# Varying a nanobody against an ascorbate-specific PTS system EIIA component

The target is the ascorbate-specific PTS system EIIA component from Enterococcus.

Target sequence: MLKEQLIGQTMFVEAIDSWQEAIQMGARPLLEKGIIEESYVEAMIQNVLDNGNYIILLPKVAMPHARPEHGSNGIGMTFLHLKEPVMFPGEEPVEVLFTLSSDSPDGHLELIANLGELLSNEELYQKLFEVETEQALFDLIKE

Starting nanobody, numbered sequentially along the chain: EVQLVESGGGVVQPGGSLRLSCVASRILKFMLIAAWYRQTPGNQRDWLATITLGGRTNYADSVKGRFTVSRDNAKNTVYLQMNSLRPEDTALYYCRDEVLEYWGQGTLVTVSS

In silico complex, binder last:
Amino acid sequence: MLKEQLIGQTMFVEAIDSWQEAIQMGARPLLEKGIIEESYVEAMIQNVLDNGNYIILLPKVAMPHARPEHGSNGIGMTFLHLKEPVMFPGEEPVEVLFTLSSDSPDGHLELIANLGELLSNEELYQKLFEVETEQALFDLIKE
Amino acid sequence: EVQLVESGGGVVQPGGSLRLSCVASRILKFMLIAAWYRQTPGNQRDWLATITLGGRTNYADSVKGRFTVSRDNAKNTVYLQMNSLRPEDTALYYCRDEVLEYWGQGTLVTVSS
Repeated sequence: MLKEQLIGQTMFVEAIDSWQEAIQMGARPLLEKGIIEESYVEAMIQNVLDNGNYIILLPKVAMPHARPEHGSNGIGMTFLHLKEPVMFPGEEPVEVLFTLSSDSPDGHLELIANLGELLSNEELYQKLFEVETEQALFDLIKE
Repeated sequence: EVQLVESGGGVVQPGGSLRLSCVASRILKFMLIAAWYRQTPGNQRDWLATITLGGRTNYADSVKGRFTVSRDNAKNTVYLQMNSLRPEDTALYYCRDEVLEYWGQGTLVTVSS
């Protein structure tokens, strides 16, 4: 489930200038496929400004997302790994971003559950920061 | 389907304490971002606190210092410890999965002398 949603939607970069740009880069594959609109990207950024860093799920791991009515046309997920952390508001370092889009609550339940299983496994969580290719990521989550 | 079941509500005197629990169905295993809200009749649901999978918390000013959100991931349970309760804390308290946007049915807290 995770792997199927991430194929061809993974990005591995050295560094990025700002957390806003990190959210924008993580959203790019979804924008290109029409899964989200530019308004959804704007909403994800605004959510951080309005609500703080609640999207930071674990140290260094964020899950940018917004409400479907702000511009989601379907289910999607991307993976962005930054070798050098980007600082979110409050001096919060982030190295991994899972950008999430959904057009309904029920459509992505299994995806969210599988992400939770991955992130709750301490060994797999730590290895996320070491992946440098899509295949390395998929080797980590193939089970 | 995701089911969220709140419990622990009841009647308590001002200055008292209650601990609310929210158990999520096994299908979800873990809530990535969980929150507590409360509602009085005729009003919108007010956000109180949020906790992420990793335990990062945030609080509304109205409850900061009196309420503490915590979680036990092994039990797929989120807690709200409410201390120094006041009559204005009387409300129906809801647990919410902020990512999936599912609500529980709520548990009633009444603070009265």

All structures and binding outcomes here are computed predictions, not laboratory measurements.

## Lys29Arg and Phe30His

In the binder's CDR1, Lys29 forms a salt bridge with target Glu117, and Phe30 rests against target Gly116 and Ser120. With Lys29Arg and Phe30His, predicted recognition of the target improves, and both changes are carried forward.

Arg29 keeps the salt bridge. His30 covers the same helical surface and adds hydrogen bonds to Glu117 and Ser120. A polar ring probably suits this polar patch, though either change could contribute.

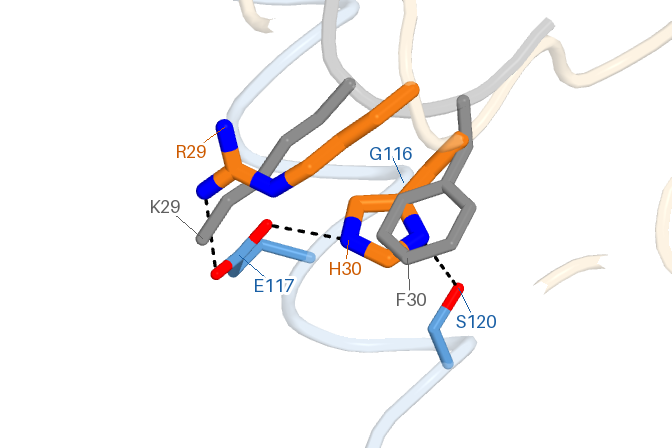
Phe30His and Lys29Arg beside target Gly116, Glu117 and Ser120, with old side chains gray, new ones orange and target residues blue. Throughout, dashed lines are the polar contacts of just the one model drawn; the text counts only contacts that most of the models share.

## His30Tyr, Leu100Asp and Tyr102Lys

Binder His30 hydrogen-bonds to target Glu117 and Ser120. In CDR3, Leu100 lies against target His108, Leu109 and Ile112, while Tyr102 hydrogen-bonds to target Asp106. With His30Tyr, Leu100Asp and Tyr102Lys, predicted association is strongly disfavored relative to the best design so far.

Tyr30 still packs but loses both hydrogen bonds. Asp100 gives up Ile112 and hydrogen-bonds to His108, and Lys102 pairs with Asp106. These new polar contacts apparently fail to offset the losses.

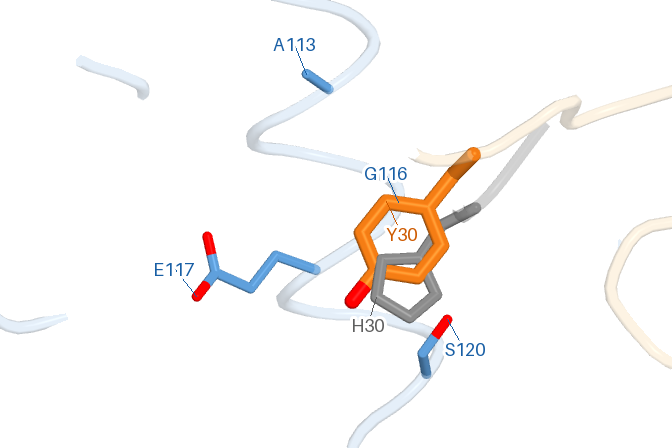
His30Tyr near target Gly116, Glu117 and Ser120.

## Ile27Leu and Ile33Lys

In CDR1, Ile27 touches target Leu109, and Ile33 sits against target Tyr54 and Leu57. Together, Ile27Leu and Ile33Lys seem in the model to strongly disfavor complex formation.

Leu27 preserves its contact, whereas Lys33 keeps only Tyr54. Losing Leu57 and bringing a charge to a hydrophobic patch is the likelier cause.

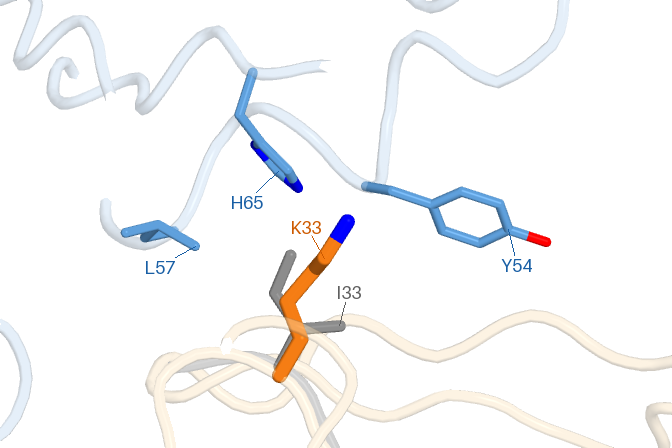
Ile33Lys with target Tyr54, Leu57 and His65.

## Leu28Glu and Ile33Val

Binder Leu28 only grazes target Leu109, while Ile33 spans target Tyr54 and Leu57. Combining Leu28Glu with Ile33Val is predicted to reduce affinity sharply.

Glu28 finds no stable partner, and Val33, one carbon shorter than isoleucine, misses Leu57. Binder Arg29 gains target Ala113, but His30 loses packing against target Gly116 and Glu117. Reach may matter at position 33, although the new charge at 28 could also be responsible.

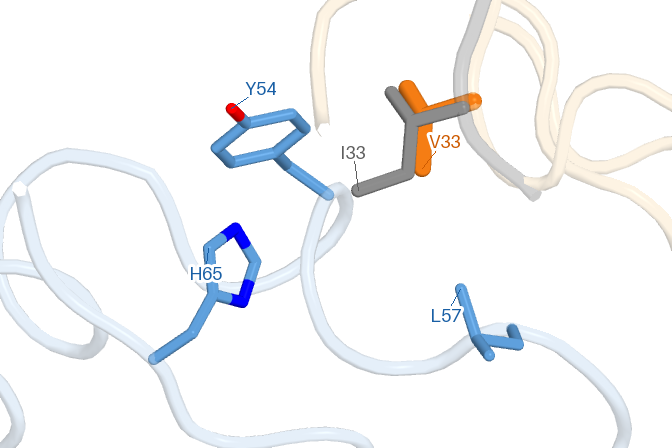
Ile33Val with target Tyr54, Leu57 and His65.

## Ile27Asp and Leu32Arg

Binder Ile27 contacts target Leu109, and Leu32 nestles among target Leu57, Met63, Ile112 and Leu115. The predicted effect of Ile27Asp with Leu32Arg on binding is highly unfavorable.

The model cannot place this variant reliably, so its contacts are unknown. Both changes put charges against nonpolar surfaces, where shedding water is likely to be costly.

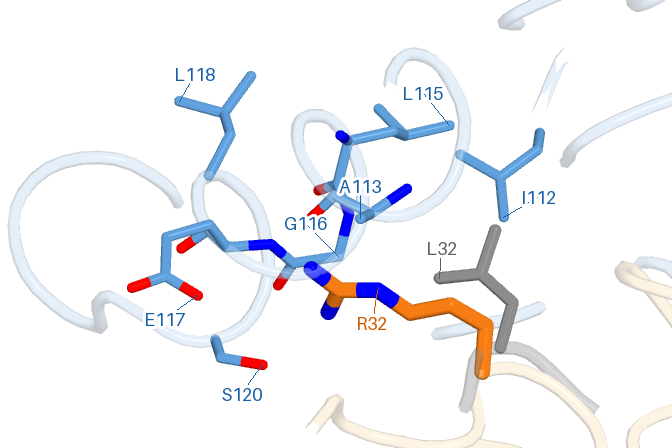
Leu32Arg, overlaid on the earlier design's pose, near target Ile112, Leu115 and Gly116.

## His30Arg and Tyr102Phe

Binder His30 hydrogen-bonds to target Glu117 and Ser120, and Tyr102 to target Asp106. For His30Arg with Tyr102Phe, the computation gives weaker binding.

Arg30 merely brushes Ser120 and forms no salt bridge with Glu117. Phe102, lacking the hydroxyl, has no lasting contact. Either loss could explain the decline.

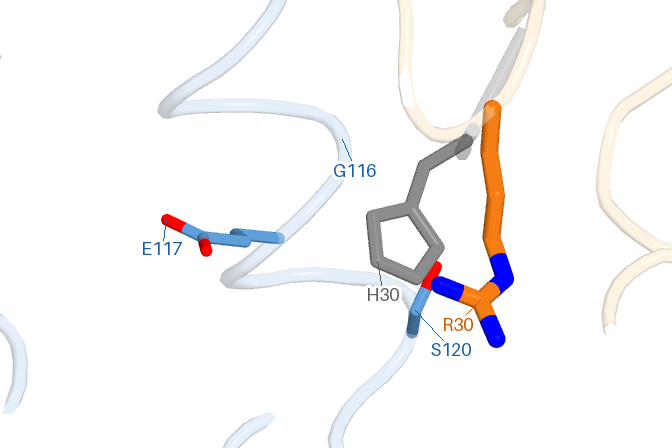
His30Arg beside target Gly116, Glu117 and Ser120.

## His30Arg and Leu53Ile

Binder His30 lies along target Gly116, Glu117 and Ser120, while Leu53 in CDR2 touches target Leu119. In the variant with His30Arg and Leu53Ile, predicted recognition is poorer.

Arg30 retains only Gly116. Ile53 trades Leu119 for target Leu58, Gly116 and Ser120. Both Arg30 variants decline, suggesting that a flexible chain replaces the compact ring poorly.

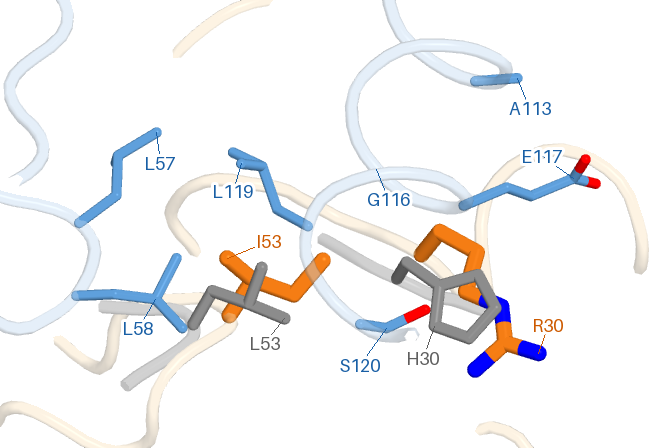
Leu53Ile and His30Arg near target Leu58, Gly116, Glu117, Leu119 and Ser120.

## Leu32Phe, Ile33Val and Glu101Ser

Binder Leu32 and Ile33 flank target Leu57, and Glu101 in CDR3 forms a salt bridge with target Arg67. With Leu32Phe, Ile33Val and Glu101Ser, modelled association is heavily disfavored.

No trustworthy pose emerges. A bulkier residue at 32, a shorter one at 33 and the missing charge at 101 are all plausible causes.

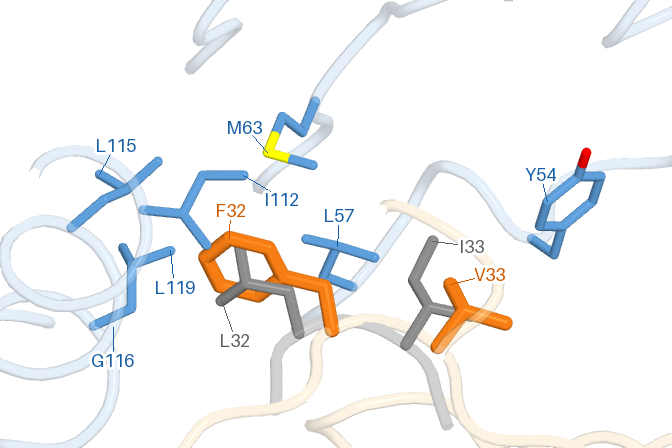
Leu32Phe and Ile33Val among target Tyr54, Leu57, Met63, Ile112 and Leu115.

## Arg96Gln, Leu100Asn and Glu101Asp

In CDR3, Arg96 sits near the like-charged target Arg67, with which binder Glu101 pairs. Binder Leu100 covers target His108, Leu109 and Ile112. Arg96Gln, Leu100Asn and Glu101Asp are predicted to favor complex formation, and all three join the best design so far.

Gln96 makes no steady contact but removes the like charge, and Asp101 keeps the salt bridge. Asn100 hydrogen-bonds to His108 and still touches Leu109. Binder Glu98 gains a hydrogen bond to target His65, and Tyr102 settles against Leu109.

Relief of repulsion is a plausible reason, though not isolated. Asp100 made the same contacts as Asn100 in a much poorer variant, so those contacts alone do not explain the gain.

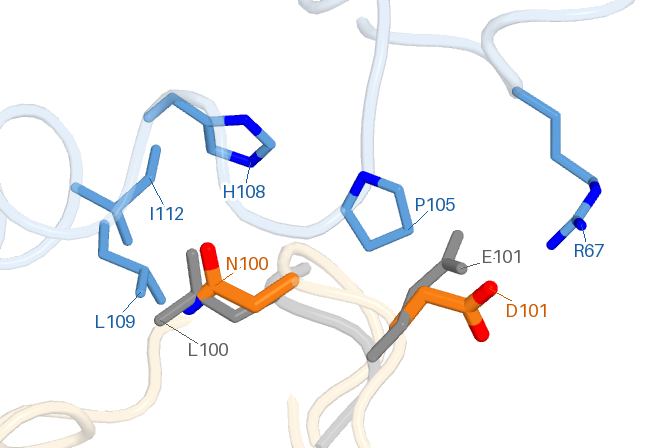
Leu100Asn and Glu101Asp with target Arg67, His108, Leu109 and Ile112.

## Leu32Tyr, Leu53Gly and Arg56Tyr

Binder Leu32 occupies the pocket beside target Met63, and Leu53 touches target Leu119. Arg56 in CDR2 contacts target Asn53 and pairs with target Glu92. Leu32Tyr, Leu53Gly and Arg56Tyr together are expected to lower affinity greatly.

The complex has no dependable pose. Tyrosine may crowd the pocket, while glycine leaves no side chain to meet Leu119.

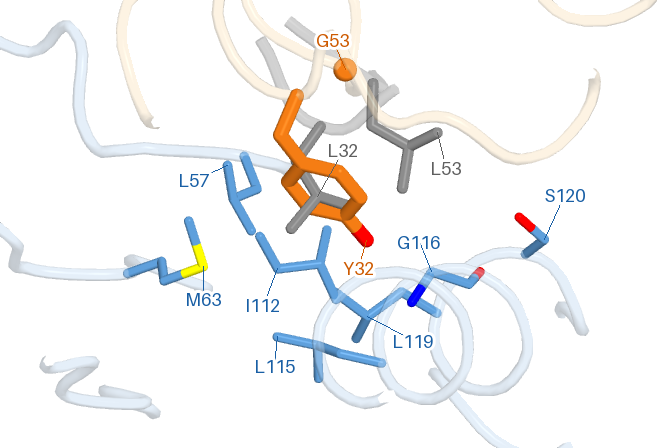
Leu32Tyr and Leu53Gly near target Leu57, Met63, Ile112, Leu115 and Leu119.

## Leu28Tyr, Thr52Ile and Asn58Ala

Binder Leu28 and Asn58 lightly touch target Leu109 and Asn51, respectively. Thr52 in CDR2 packs against target Leu57 and hydrogen-bonds to its backbone. The computed effect of Leu28Tyr, Thr52Ile and Asn58Ala is very unfavorable.

Tyr28 packs against Leu109, Ile52 meets target Tyr54 and Leu57, and Ala58 loses contact. Isoleucine cannot replace threonine's hydrogen bond, and binder His30 also loses its bond to target Ser120. Leaving the Leu57 backbone without this partner may outweigh the added packing.

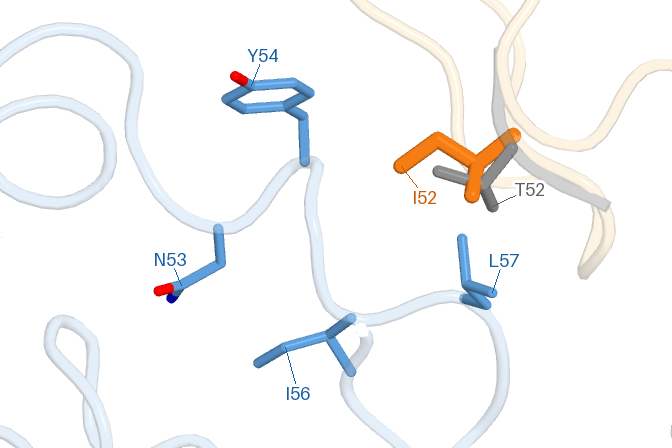
Thr52Ile beside target Tyr54, Ile56 and Leu57.

## Leu32Asp, Gly54Lys and Asp101Glu

Binder Leu32 sits in the target's hydrophobic pocket, Gly54 in CDR2 shares a backbone hydrogen bond with target Leu57, and Asp101 pairs with target Arg67. Leu32Asp, Gly54Lys and Asp101Glu give much weaker computed binding.

The binder's placement is uncertain. Glu101 served in earlier designs, so suspicion falls on burying Asp32 or on adding a side chain at 54, where the backbones meet.

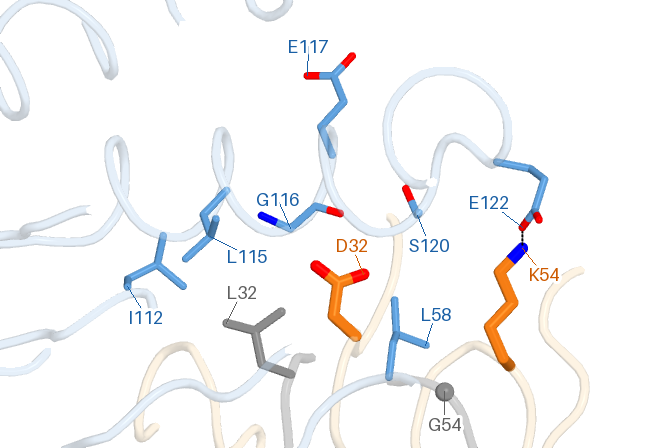
Leu32Asp and Gly54Lys near target Leu58, Ile112, Leu115 and Glu122.

## Arg29Tyr and Leu32Trp

Binder Arg29 pairs with target Glu117, and Leu32 contacts target Leu57, Met63, Ile112 and Leu115. With Arg29Tyr and Leu32Trp, predicted recognition is far poorer.

Tyr29 loses the salt bridge. Trp32 keeps the pocket contacts and extends to target Gly116 and Leu119, but binder His30 loses interactions with Glu117 and Ser120, and binder Leu53 loses Leu119. The large ring may gain its contacts by displacing its neighbors.

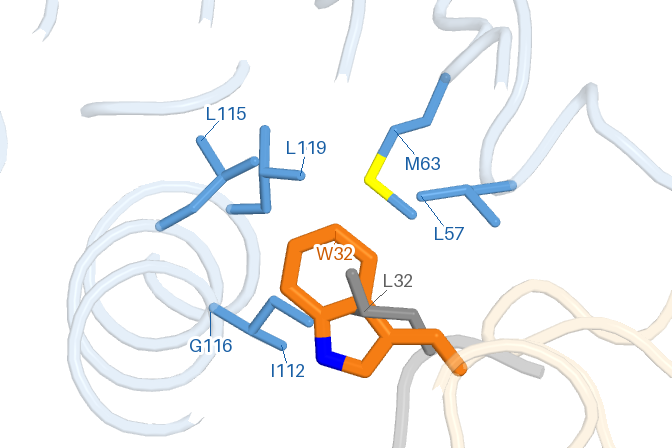
Leu32Trp among target Leu57, Met63, Ile112, Leu115, Gly116 and Leu119.

## Leu53Met and Arg56Leu

Binder Leu53 touches target Leu119, while Arg56 contacts target Asn53 and forms a salt bridge with target Glu92. For the binder carrying Leu53Met and Arg56Leu, predicted association is favored over the best design so far, and both changes are kept.

Met53 reaches target Leu57, Leu58, Leu119 and Ser120. Binder Leu56 gives up the salt bridge and packs against target Asn53 and Ile56. Binder Thr52 adds a hydrogen bond to the target's Ile56 backbone, and binder Asn58 adds one to target Asn53. A closer CDR2 fit seems to outweigh losing the salt bridge and the bond from His30 to Ser120.

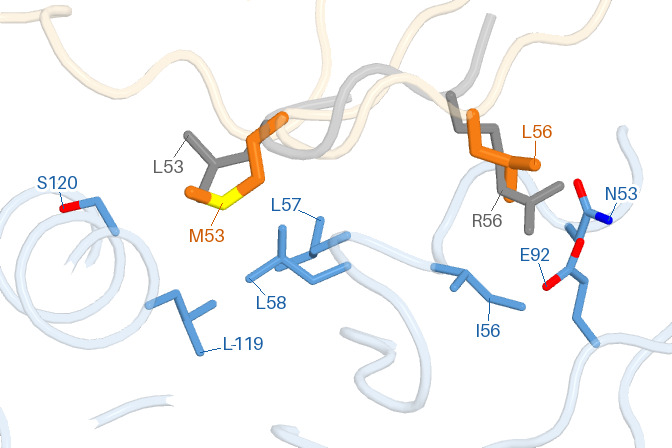
Leu53Met and Arg56Leu with target Asn53, Ile56, Leu57, Leu58, Glu92 and Leu119.

## Leu56Ile and Tyr102Ser

Binder Leu56 lies against target Asn53 and Ile56, and Tyr102 against target Leu109. In the model, Leu56Ile with Tyr102Ser disfavors complex formation.

The new isoleucine keeps target Ile56 but misses Asn53, and Ser102 makes no steady contact. Lost packing at either site may be responsible, despite small gains by binder Thr52 and Asn100.

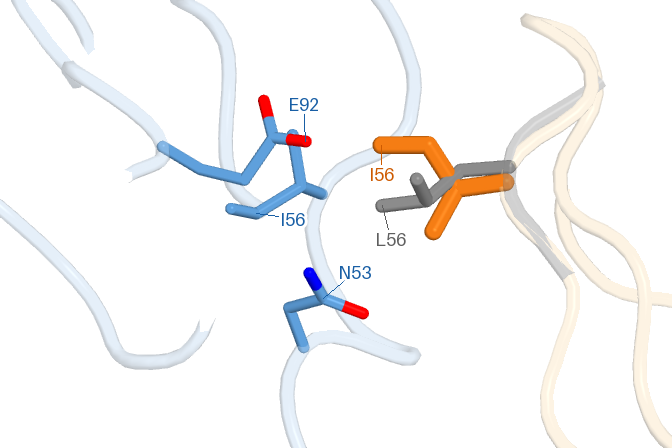
Leu56Ile near target Asn53, Ile56 and Glu92.

## The resulting design

The best design overall carries Lys29Arg, Phe30His, Leu53Met, Arg56Leu, Arg96Gln, Leu100Asn and Glu101Asp. Its modelled interface is confident, and its predicted binding is far better than that of the starting nanobody.

Final sequence: EVQLVESGGGVVQPGGSLRLSCVASRILRHMLIAAWYRQTPGNQRDWLATITMGGLTNYADSVKGRFTVSRDNAKNTVYLQMNSLRPEDTALYYCQDEVNDYWGQGTLVTVSS

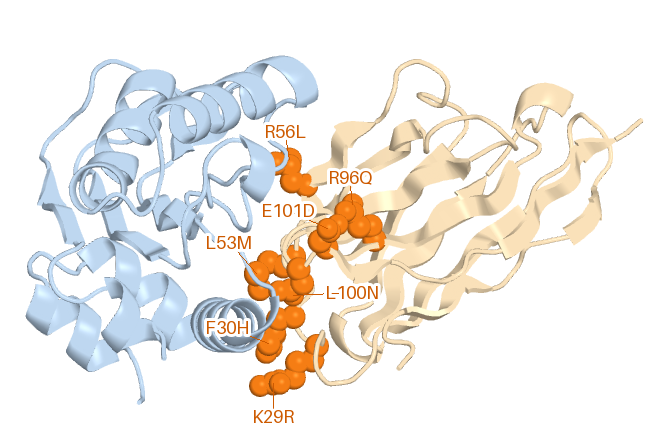
The whole final complex, with the target pale blue, the binder pale orange and side chains that differ from the start as orange spheres.

## What this target wants from a binder

Every variant combines changes, so preferences at single positions are inferences. The predictions favor a core of medium-sized aliphatic residues: binder Leu32 and Val99 against target Met63 and Ile112, and binder Ile33 against target Tyr54 and Leu57. Ile27 and Tyr102 cover target Leu109 nearby.

In CDR2, they favor Thr52 and Gly54 for hydrogen bonds to the target backbone, with flexible Met53 and nonpolar Leu56 for packing. Beside target Glu117, they favor positive Arg29 and compact, polar His30. In CDR3, they favor neutral Gln96 near target Arg67 and Asn100 beside target Leu109, with Glu98 bonding to target His65. Asp101 accompanies these, though its salt bridge is absent from the final model.

The predictions argue against charged or aromatic residues at 32, shorter or charged ones at 33, arginine at 30, and losing the hydroxyl at 52. Extra contacts alone are a poor guide, especially when they come at the expense of the hydrophobic core's fit or its neighboring hydrogen bonds.